Biochemist: The target is an acyl-CoA thioesterase from Paracoccaceae.

Target sequence: MARRPGVSGMSAGEAWLGAASPVFRRRLTVEWGQCDPAGIVFHPRYFEFFDWNCVLLLEAALGLRERAWRAELGYGGIPVVDLSSRFTAQVRYGDEVEIASGVTRLGRSSLEIRHELRAPAGLAVQAAQTRVWCAWDANGRLVSAPIPERLREALTHG

Starting minibinder: DREGRIYRIIITIIVNKYPETGEIDLHIRADVYDVDTDEFVDPDDPDRPVPDVSPLLYYVFYRYV

Predicted complex (target, then binder):
Amino acid sequence: MARRPGVSGMSAGEAWLGAASPVFRRRLTVEWGQCDPAGIVFHPRYFEFFDWNCVLLLEAALGLRERAWRAELGYGGIPVVDLSSRFTAQVRYGDEVEIASGVTRLGRSSLEIRHELRAPAGLAVQAAQTRVWCAWDANGRLVSAPIPERLREALTHG
Amino acid sequence: DREGRIYRIIITIIVNKYPETGEIDLHIRADVYDVDTDEFVDPDDPDRPVPDVSPLLYYVFYRYV
Repeated sequence: MARRPGVSGMSAGEAWLGAASPVFRRRLTVEWGQCDPAGIVFHPRYFEFFDWNCVLLLEAALGLRERAWRAELGYGGIPVVDLSSRFTAQVRYGDEVEIASGVTRLGRSSLEIRHELRAPAGLAVQAAQTRVWCAWDANGRLVSAPIPERLREALTHG
Repeated sequence: DREGRIYRIIITIIVNKYPETGEIDLHIRADVYDVDTDEFVDPDDPDRPVPDVSPLLYYVFYRYV
């Protein structure tokens, strides 16, 4: 029920992320190429930030760089099959933002991940994704596969 | 799909815009239906194709937002 923090740096009390563990946070400055001509972030770019956070979250949890864990786990991908998002403020070129991402549920093959992006004016984006762990089958096709036990343990502190 | 199996993919897109605040809610979901078994595929089922809804983000924002 109540979860002990196993990952250093997790902030307690974030309602959207709930008791997610682990939670990965990073800061970045919004660059010109991520924005429309008015200097406001083009909304799909937020999901590129979130994809990057997912990679970094797995790196932190596994203690391995992405190239290494992709190879060791037989990684094919983690496509998104369900996405919900709320955009509550505009984010502009030059803003420093904090992006927090955390795993909120693990199924057999599925991962539920929530993200928050905070800009200087406050919370700007919330997103929840259901992603599915995929691997290559014997015929070279990408199919759903059980989350590797090493990854499940890293994400559950078990 | 692989080996001639037929899947139907059902995409649900919901966009809510809130003019007074400028807020936007977005939901995109893909449901996979296996025509041969007459059942929806659970995302946790192994060895199934998995559609990725992420590319639809660009379509949604160009078209509806």

Structural biologist: All structures and outcomes here are computed predictions, untested by experiment.

Biochemist: What happens with the binder edits E23->D and V50->L?

Structural biologist: Predicted affinity is lower, so the starting design remains the parent. D23, on the second strand, still meets target T88. In the loop, L50 keeps target V132 and gains V81 but loses P79, C134 and S144. The longer side chain may fit less well, though neither edit is isolated.

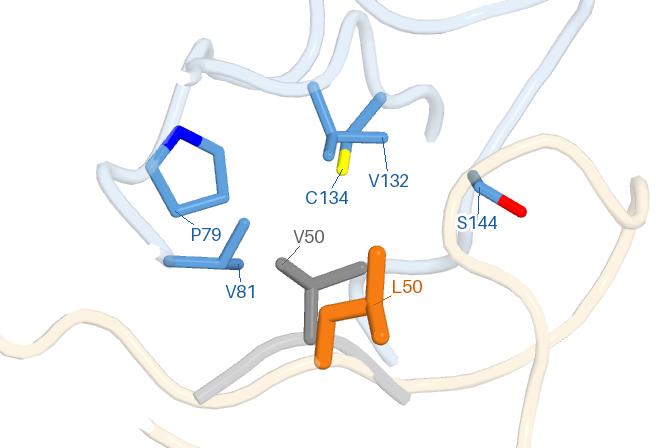
V50->L beside target P79, V81, V132, C134 and S144, with the old side chain gray, the new orange and the target blue. Each close-up shows one of several predicted models, with close polar atoms joined by dashes; the text goes by what most predictions agree on, which may be fewer bonds.

Biochemist: And R48->F in the loop, with Y58->D in the helix?

Structural biologist: The prediction is essentially unchanged, and the parent stays. F48 trades backbone hydrogen bonds with target S144 for nonpolar contact with V81 and V132. D58 gives up target F42 and a hydrogen bond to E48, but forms a salt bridge with R45. These exchanges may cancel.

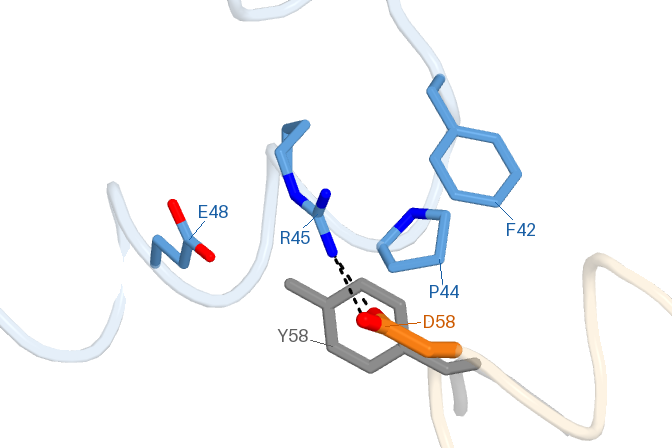
Y58->D with target F42, P44, R45 and E48.

Biochemist: What if Y58->D comes with R48->Y?

Structural biologist: That mutant is level with the parent by the score, and is set aside. Y48 rests against target V81, without the S144 bonds. D58 only grazes target P44 and makes no salt bridge, so the tyrosine it replaces seems dispensable.

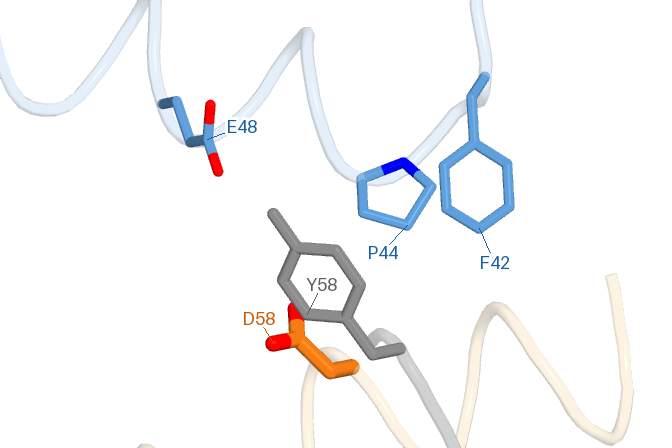
Y58->D near target F42, P44 and E48.

Biochemist: How about R2->K and D52->E?

Structural biologist: They come out behind in the prediction. Binder R2 only brushes target R141, and K2 has no lasting contact. In the loop, E52 still touches target P79 but loses aspartate's hydrogen bond to the V80 backbone. Its extra methylene probably misplaces the carboxylate.

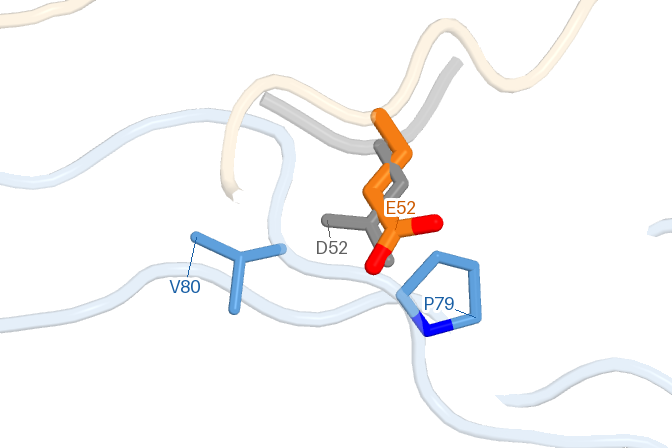
D52->E beside target P79 and V80.

Biochemist: What do D25->A and L57->H give?

Structural biologist: Far lower predicted affinity, with no reliable placement of the binder. Alanine cannot make strand residue D25's salt bridge with target R86, and histidine brings polarity where helix residue L57 lies against target F47 and L83. Either could be responsible.

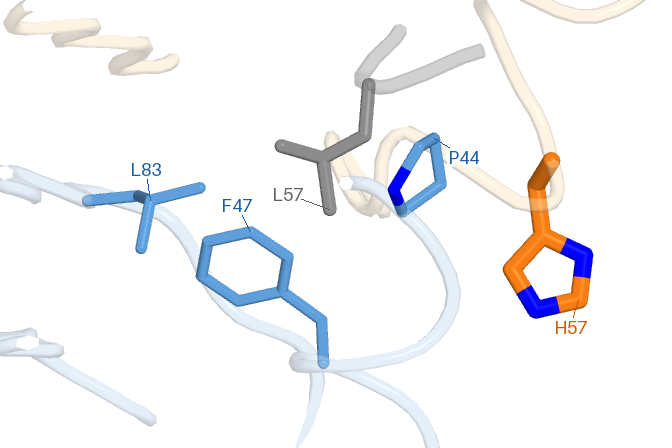
L57->H laid onto the parent's pose, with target P44, F47 and L83.

Biochemist: Suppose V50->L is paired with R2->A?

Structural biologist: Predicted affinity hardly moves, so the parent stands. A2 touches target N139, while L50 loses P79 but retains V132, C134 and S144. Leucine can apparently be accommodated, so it may not explain the first mutant's decline by itself.

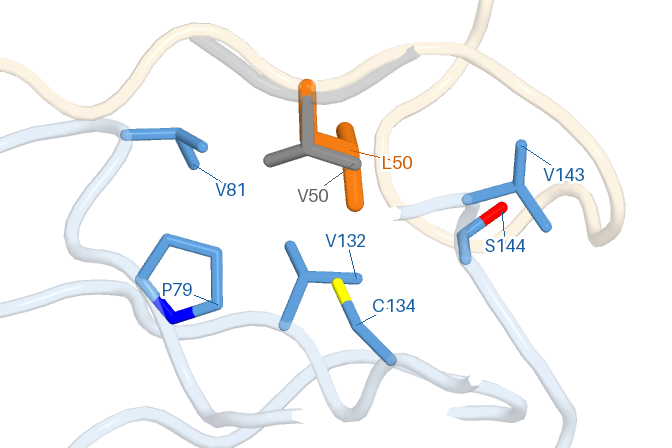
V50->L among target P79, V81, V132, C134, V143 and S144.

Biochemist: What about D1->G and E23->I?

Structural biologist: This mutant is far superior by the score and becomes the parent. Binder position 1 has no stable contact either way. I23 keeps target T88 and adds contact with R86. Isoleucine suits a strand and can lie along arginine's hydrocarbon stem, making it the likelier contributor, although both edits also remove negative charge.

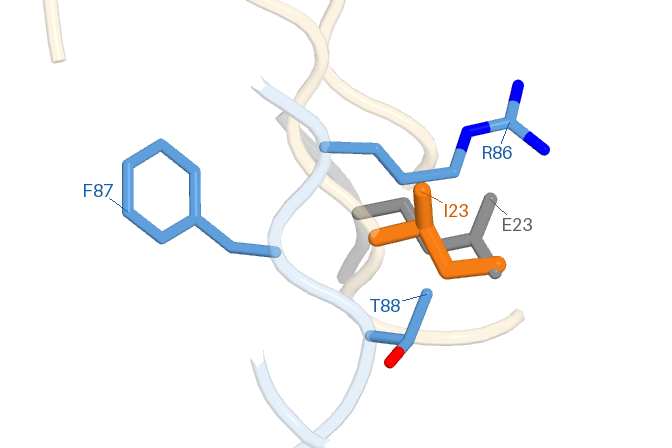
E23->I beside target R86, F87 and T88.

Biochemist: On that parent, how do L26->N and F40->E fare?

Structural biologist: Predicted affinity is lower. N26 preserves the backbone pairing with target S85, and binder position 40 stays off the interface, so the contacts don't explain it. Replacing hydrophobic strand residues with polar ones might unsettle the binder's own fold.

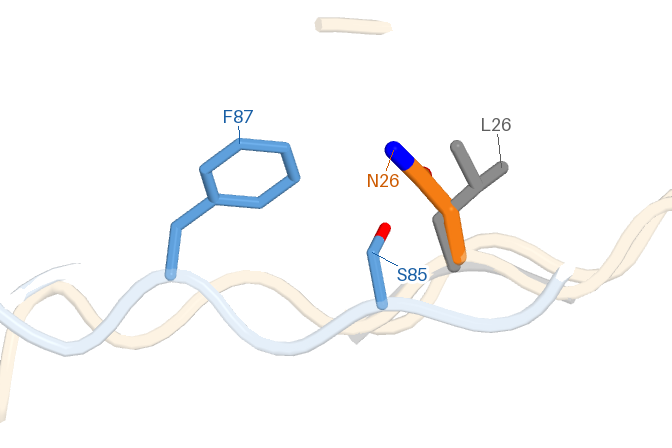
L26->N with target S85 and F87.

Biochemist: And the loop edits D44->Y and D52->I?

Structural biologist: They come out far behind in the prediction, and the binder shifts position. D44 hydrogen-bonds to the backbone of target R108, S109 and S110, a natural site for a small carboxylate. Y44 merely leans on target S110 and T130, while I52 cannot bond to V80 through its side chain. Both losses plausibly matter.

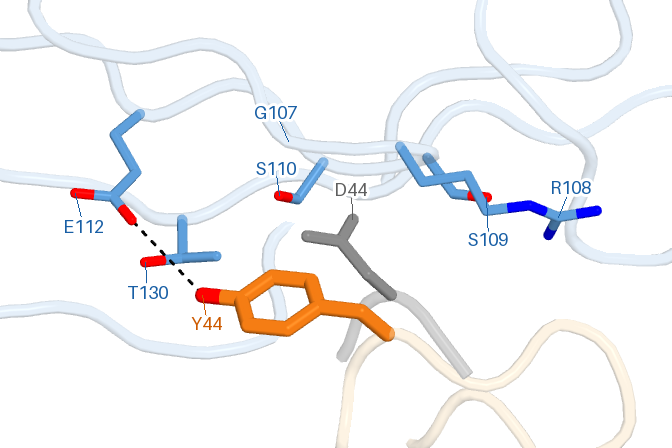
D44->Y near target G107, R108, S109, S110 and T130.

Biochemist: What comes of D42->E and P51->V?

Structural biologist: There is no real difference by the score, so neither is kept. Binder position 42 makes no consistent contact, and either residue at 51 only skims target V80 and V81. Binder V50 loses some contacts, apparently at little cost.

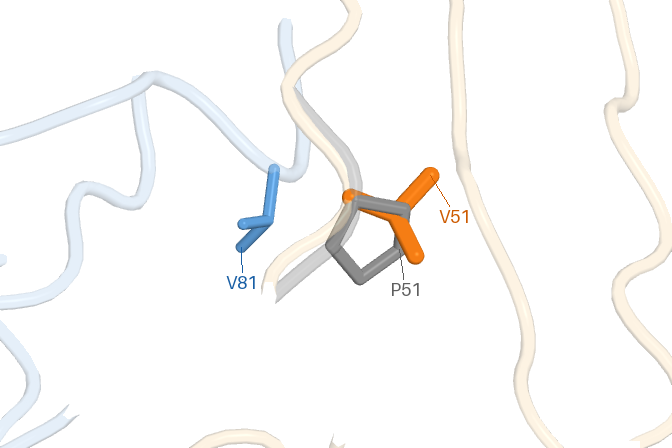
P51->V beside target V81.

Biochemist: How does D25->T do alongside D52->I?

Structural biologist: It is far inferior by the score. T25 still touches target R86 but has no charge for the salt bridge, and I52 again lacks the bond to target V80. Binder L57 also loses target F47 and L83. The aspartates may hold the wider interface in place, though I cannot separate their effects.

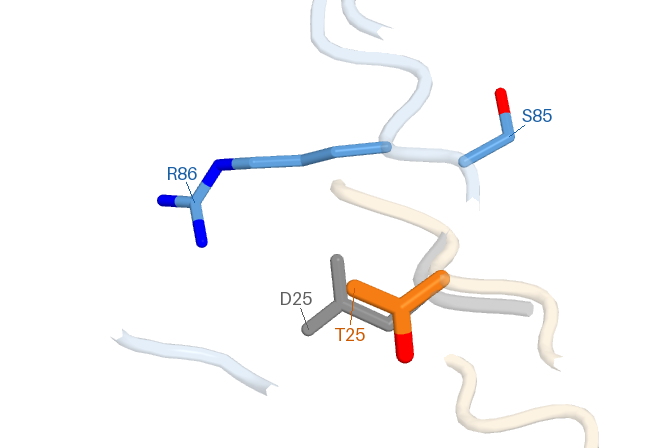
D25->T with target S85 and R86.

Biochemist: What of I23->V and I28->K, both on the second strand?

Structural biologist: Predicted affinity is far lower, and the binding arrangement becomes uncertain. Valine shortens the side chain that meets target R86 and T88. Lysine puts a charge where I28 pairs with the backbone of hydrophobic target L83. I suspect that more drastic change, but neither appears alone.

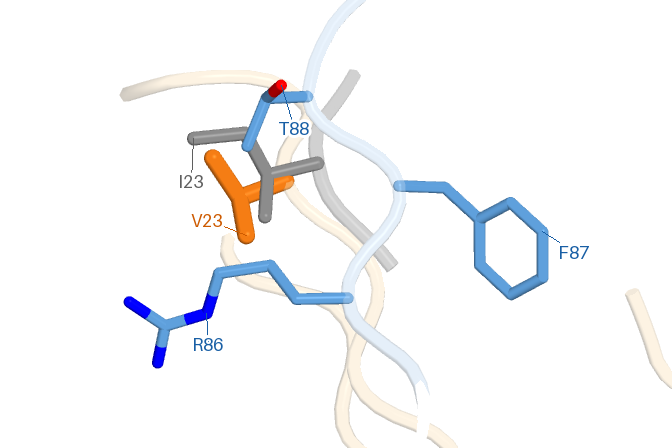
I23->V near target R86, F87 and T88.

Biochemist: And P43->K together with Y58->D?

Structural biologist: The pair comes out ahead in the prediction, giving a new parent. Where the loop's proline grazed the target, K43 lies against S110 and T130, despite the like charge of nearby R105. Binder D44, D45 and D47 gain backbone hydrogen bonds to target S109 or S144, and D58 bridges to target R45. Earlier mutants carrying D58 stayed level, so K43 or the combination may be responsible.

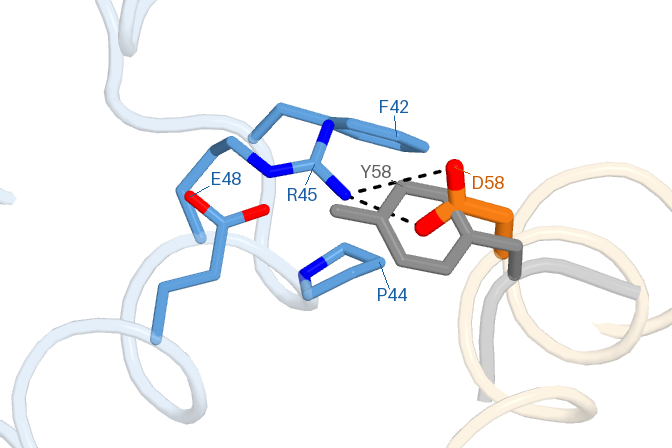
Y58->D facing target F42, P44, R45 and E48.

Biochemist: What do R48->F and P51->V do from there?

Structural biologist: Predicted affinity stays about the same, and the parent is retained. F48 reaches target V81 and V132 and keeps a backbone bond to S144, while V51 remains peripheral. The loop's newly gained hydrogen bonds disappear, perhaps offsetting the nonpolar contact.

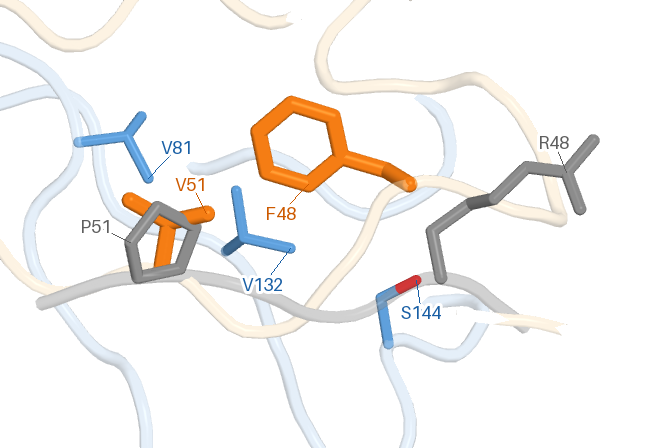
R48->F and P51->V with target V81, V132 and S144.

Biochemist: How about H27->L on the strand and F61->W in the helix?

Structural biologist: The mutant is inferior by the score. L27 loses histidine's hydrogen bond to target D82 and only brushes L83 and S84. W61 meets the same target residues as phenylalanine: F42, H43, P44 and F87. The lost bond is a plausible cause, but tryptophan's bulk could contribute, since some loop contacts also vanish.

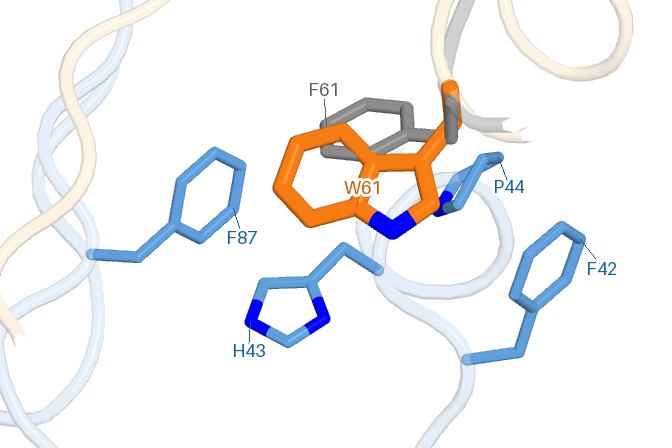
F61->W against target F42, H43, P44 and F87.

Biochemist: What happens with D25->E and D44->H?

Structural biologist: They fall far behind in the prediction, with no dependable binding position. Glutamate keeps the charge that pairs with target R86 but lengthens the reach. Histidine removes the carboxylate suited to the backbone of target R108 through S110. That seems the harsher change, though the blame cannot be assigned.

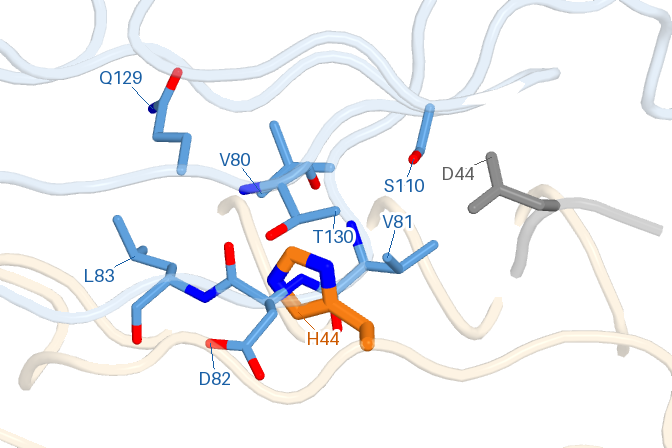
D44->H laid onto the parent's pose, with target V80, V81, D82, L83, S110 and T130.

Biochemist: And R48->V with V50->S?

Structural biologist: The prediction is much the same, so the parent stays. V48 keeps the bonds to target S144, which need only its backbone. S50 touches just target V132, while binder V53 regains V81. This stretch seems tolerant.

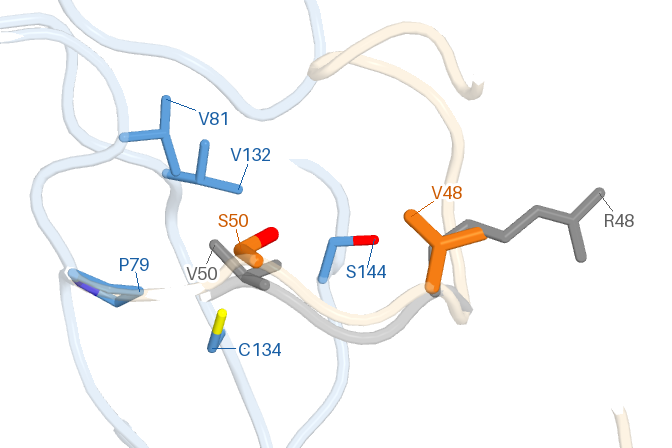
R48->V and V50->S near target P79, V81, V132, C134 and S144.

Biochemist: Which design is best overall?

Structural biologist: The one carrying D1->G, E23->I, P43->K and Y58->D. Its predicted affinity is far higher than the starting design's, and its interface is modelled with confidence.

Final sequence: GREGRIYRIIITIIVNKYPETGIIDLHIRADVYDVDTDEFVDKDDPDRPVPDVSPLLDYVFYRYV

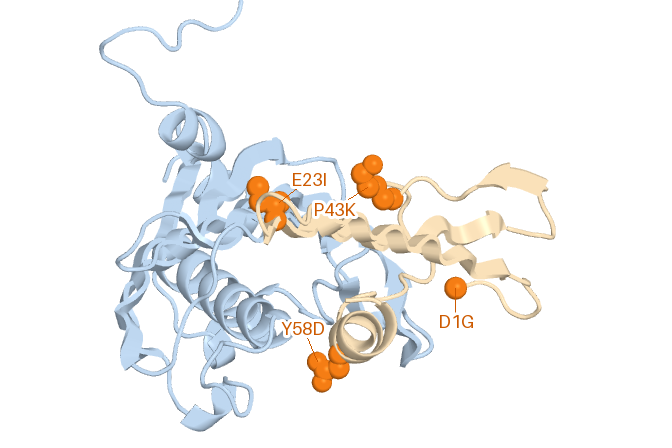
The final complex, with the target pale blue, the binder pale orange and side chains that differ from the start as orange spheres.

Biochemist: So what does this target want from a binder?

Structural biologist: The predictions favor a strand whose positions 24, 26, 28 and 30 pair backbones with target F87, S85, L83 and V81. Along it, they favor isoleucine at binder position 23, aspartate at 25 for target R86, and a hydrogen-bonding histidine at 27 for target D82.

In the loop, they favor short carboxylates at binder positions 44 and 52, bonded to the target backbone at R108 through S110 and at V80. Binder positions 42, 48 and 51 are permissive, as 50 often is. In the helix, hydrophobic L57 and F61 cover the target patch around P44, F47, L83 and F87, while D58 can pair with target R45 and does best alongside binder K43.

Because the edits come in pairs, individual preferences are inferences. Still, the predictions argue against replacing binder D25, D44 or D52, even with glutamate at 25 or 52, and against polar or charged side chains at 26, 28 or 57.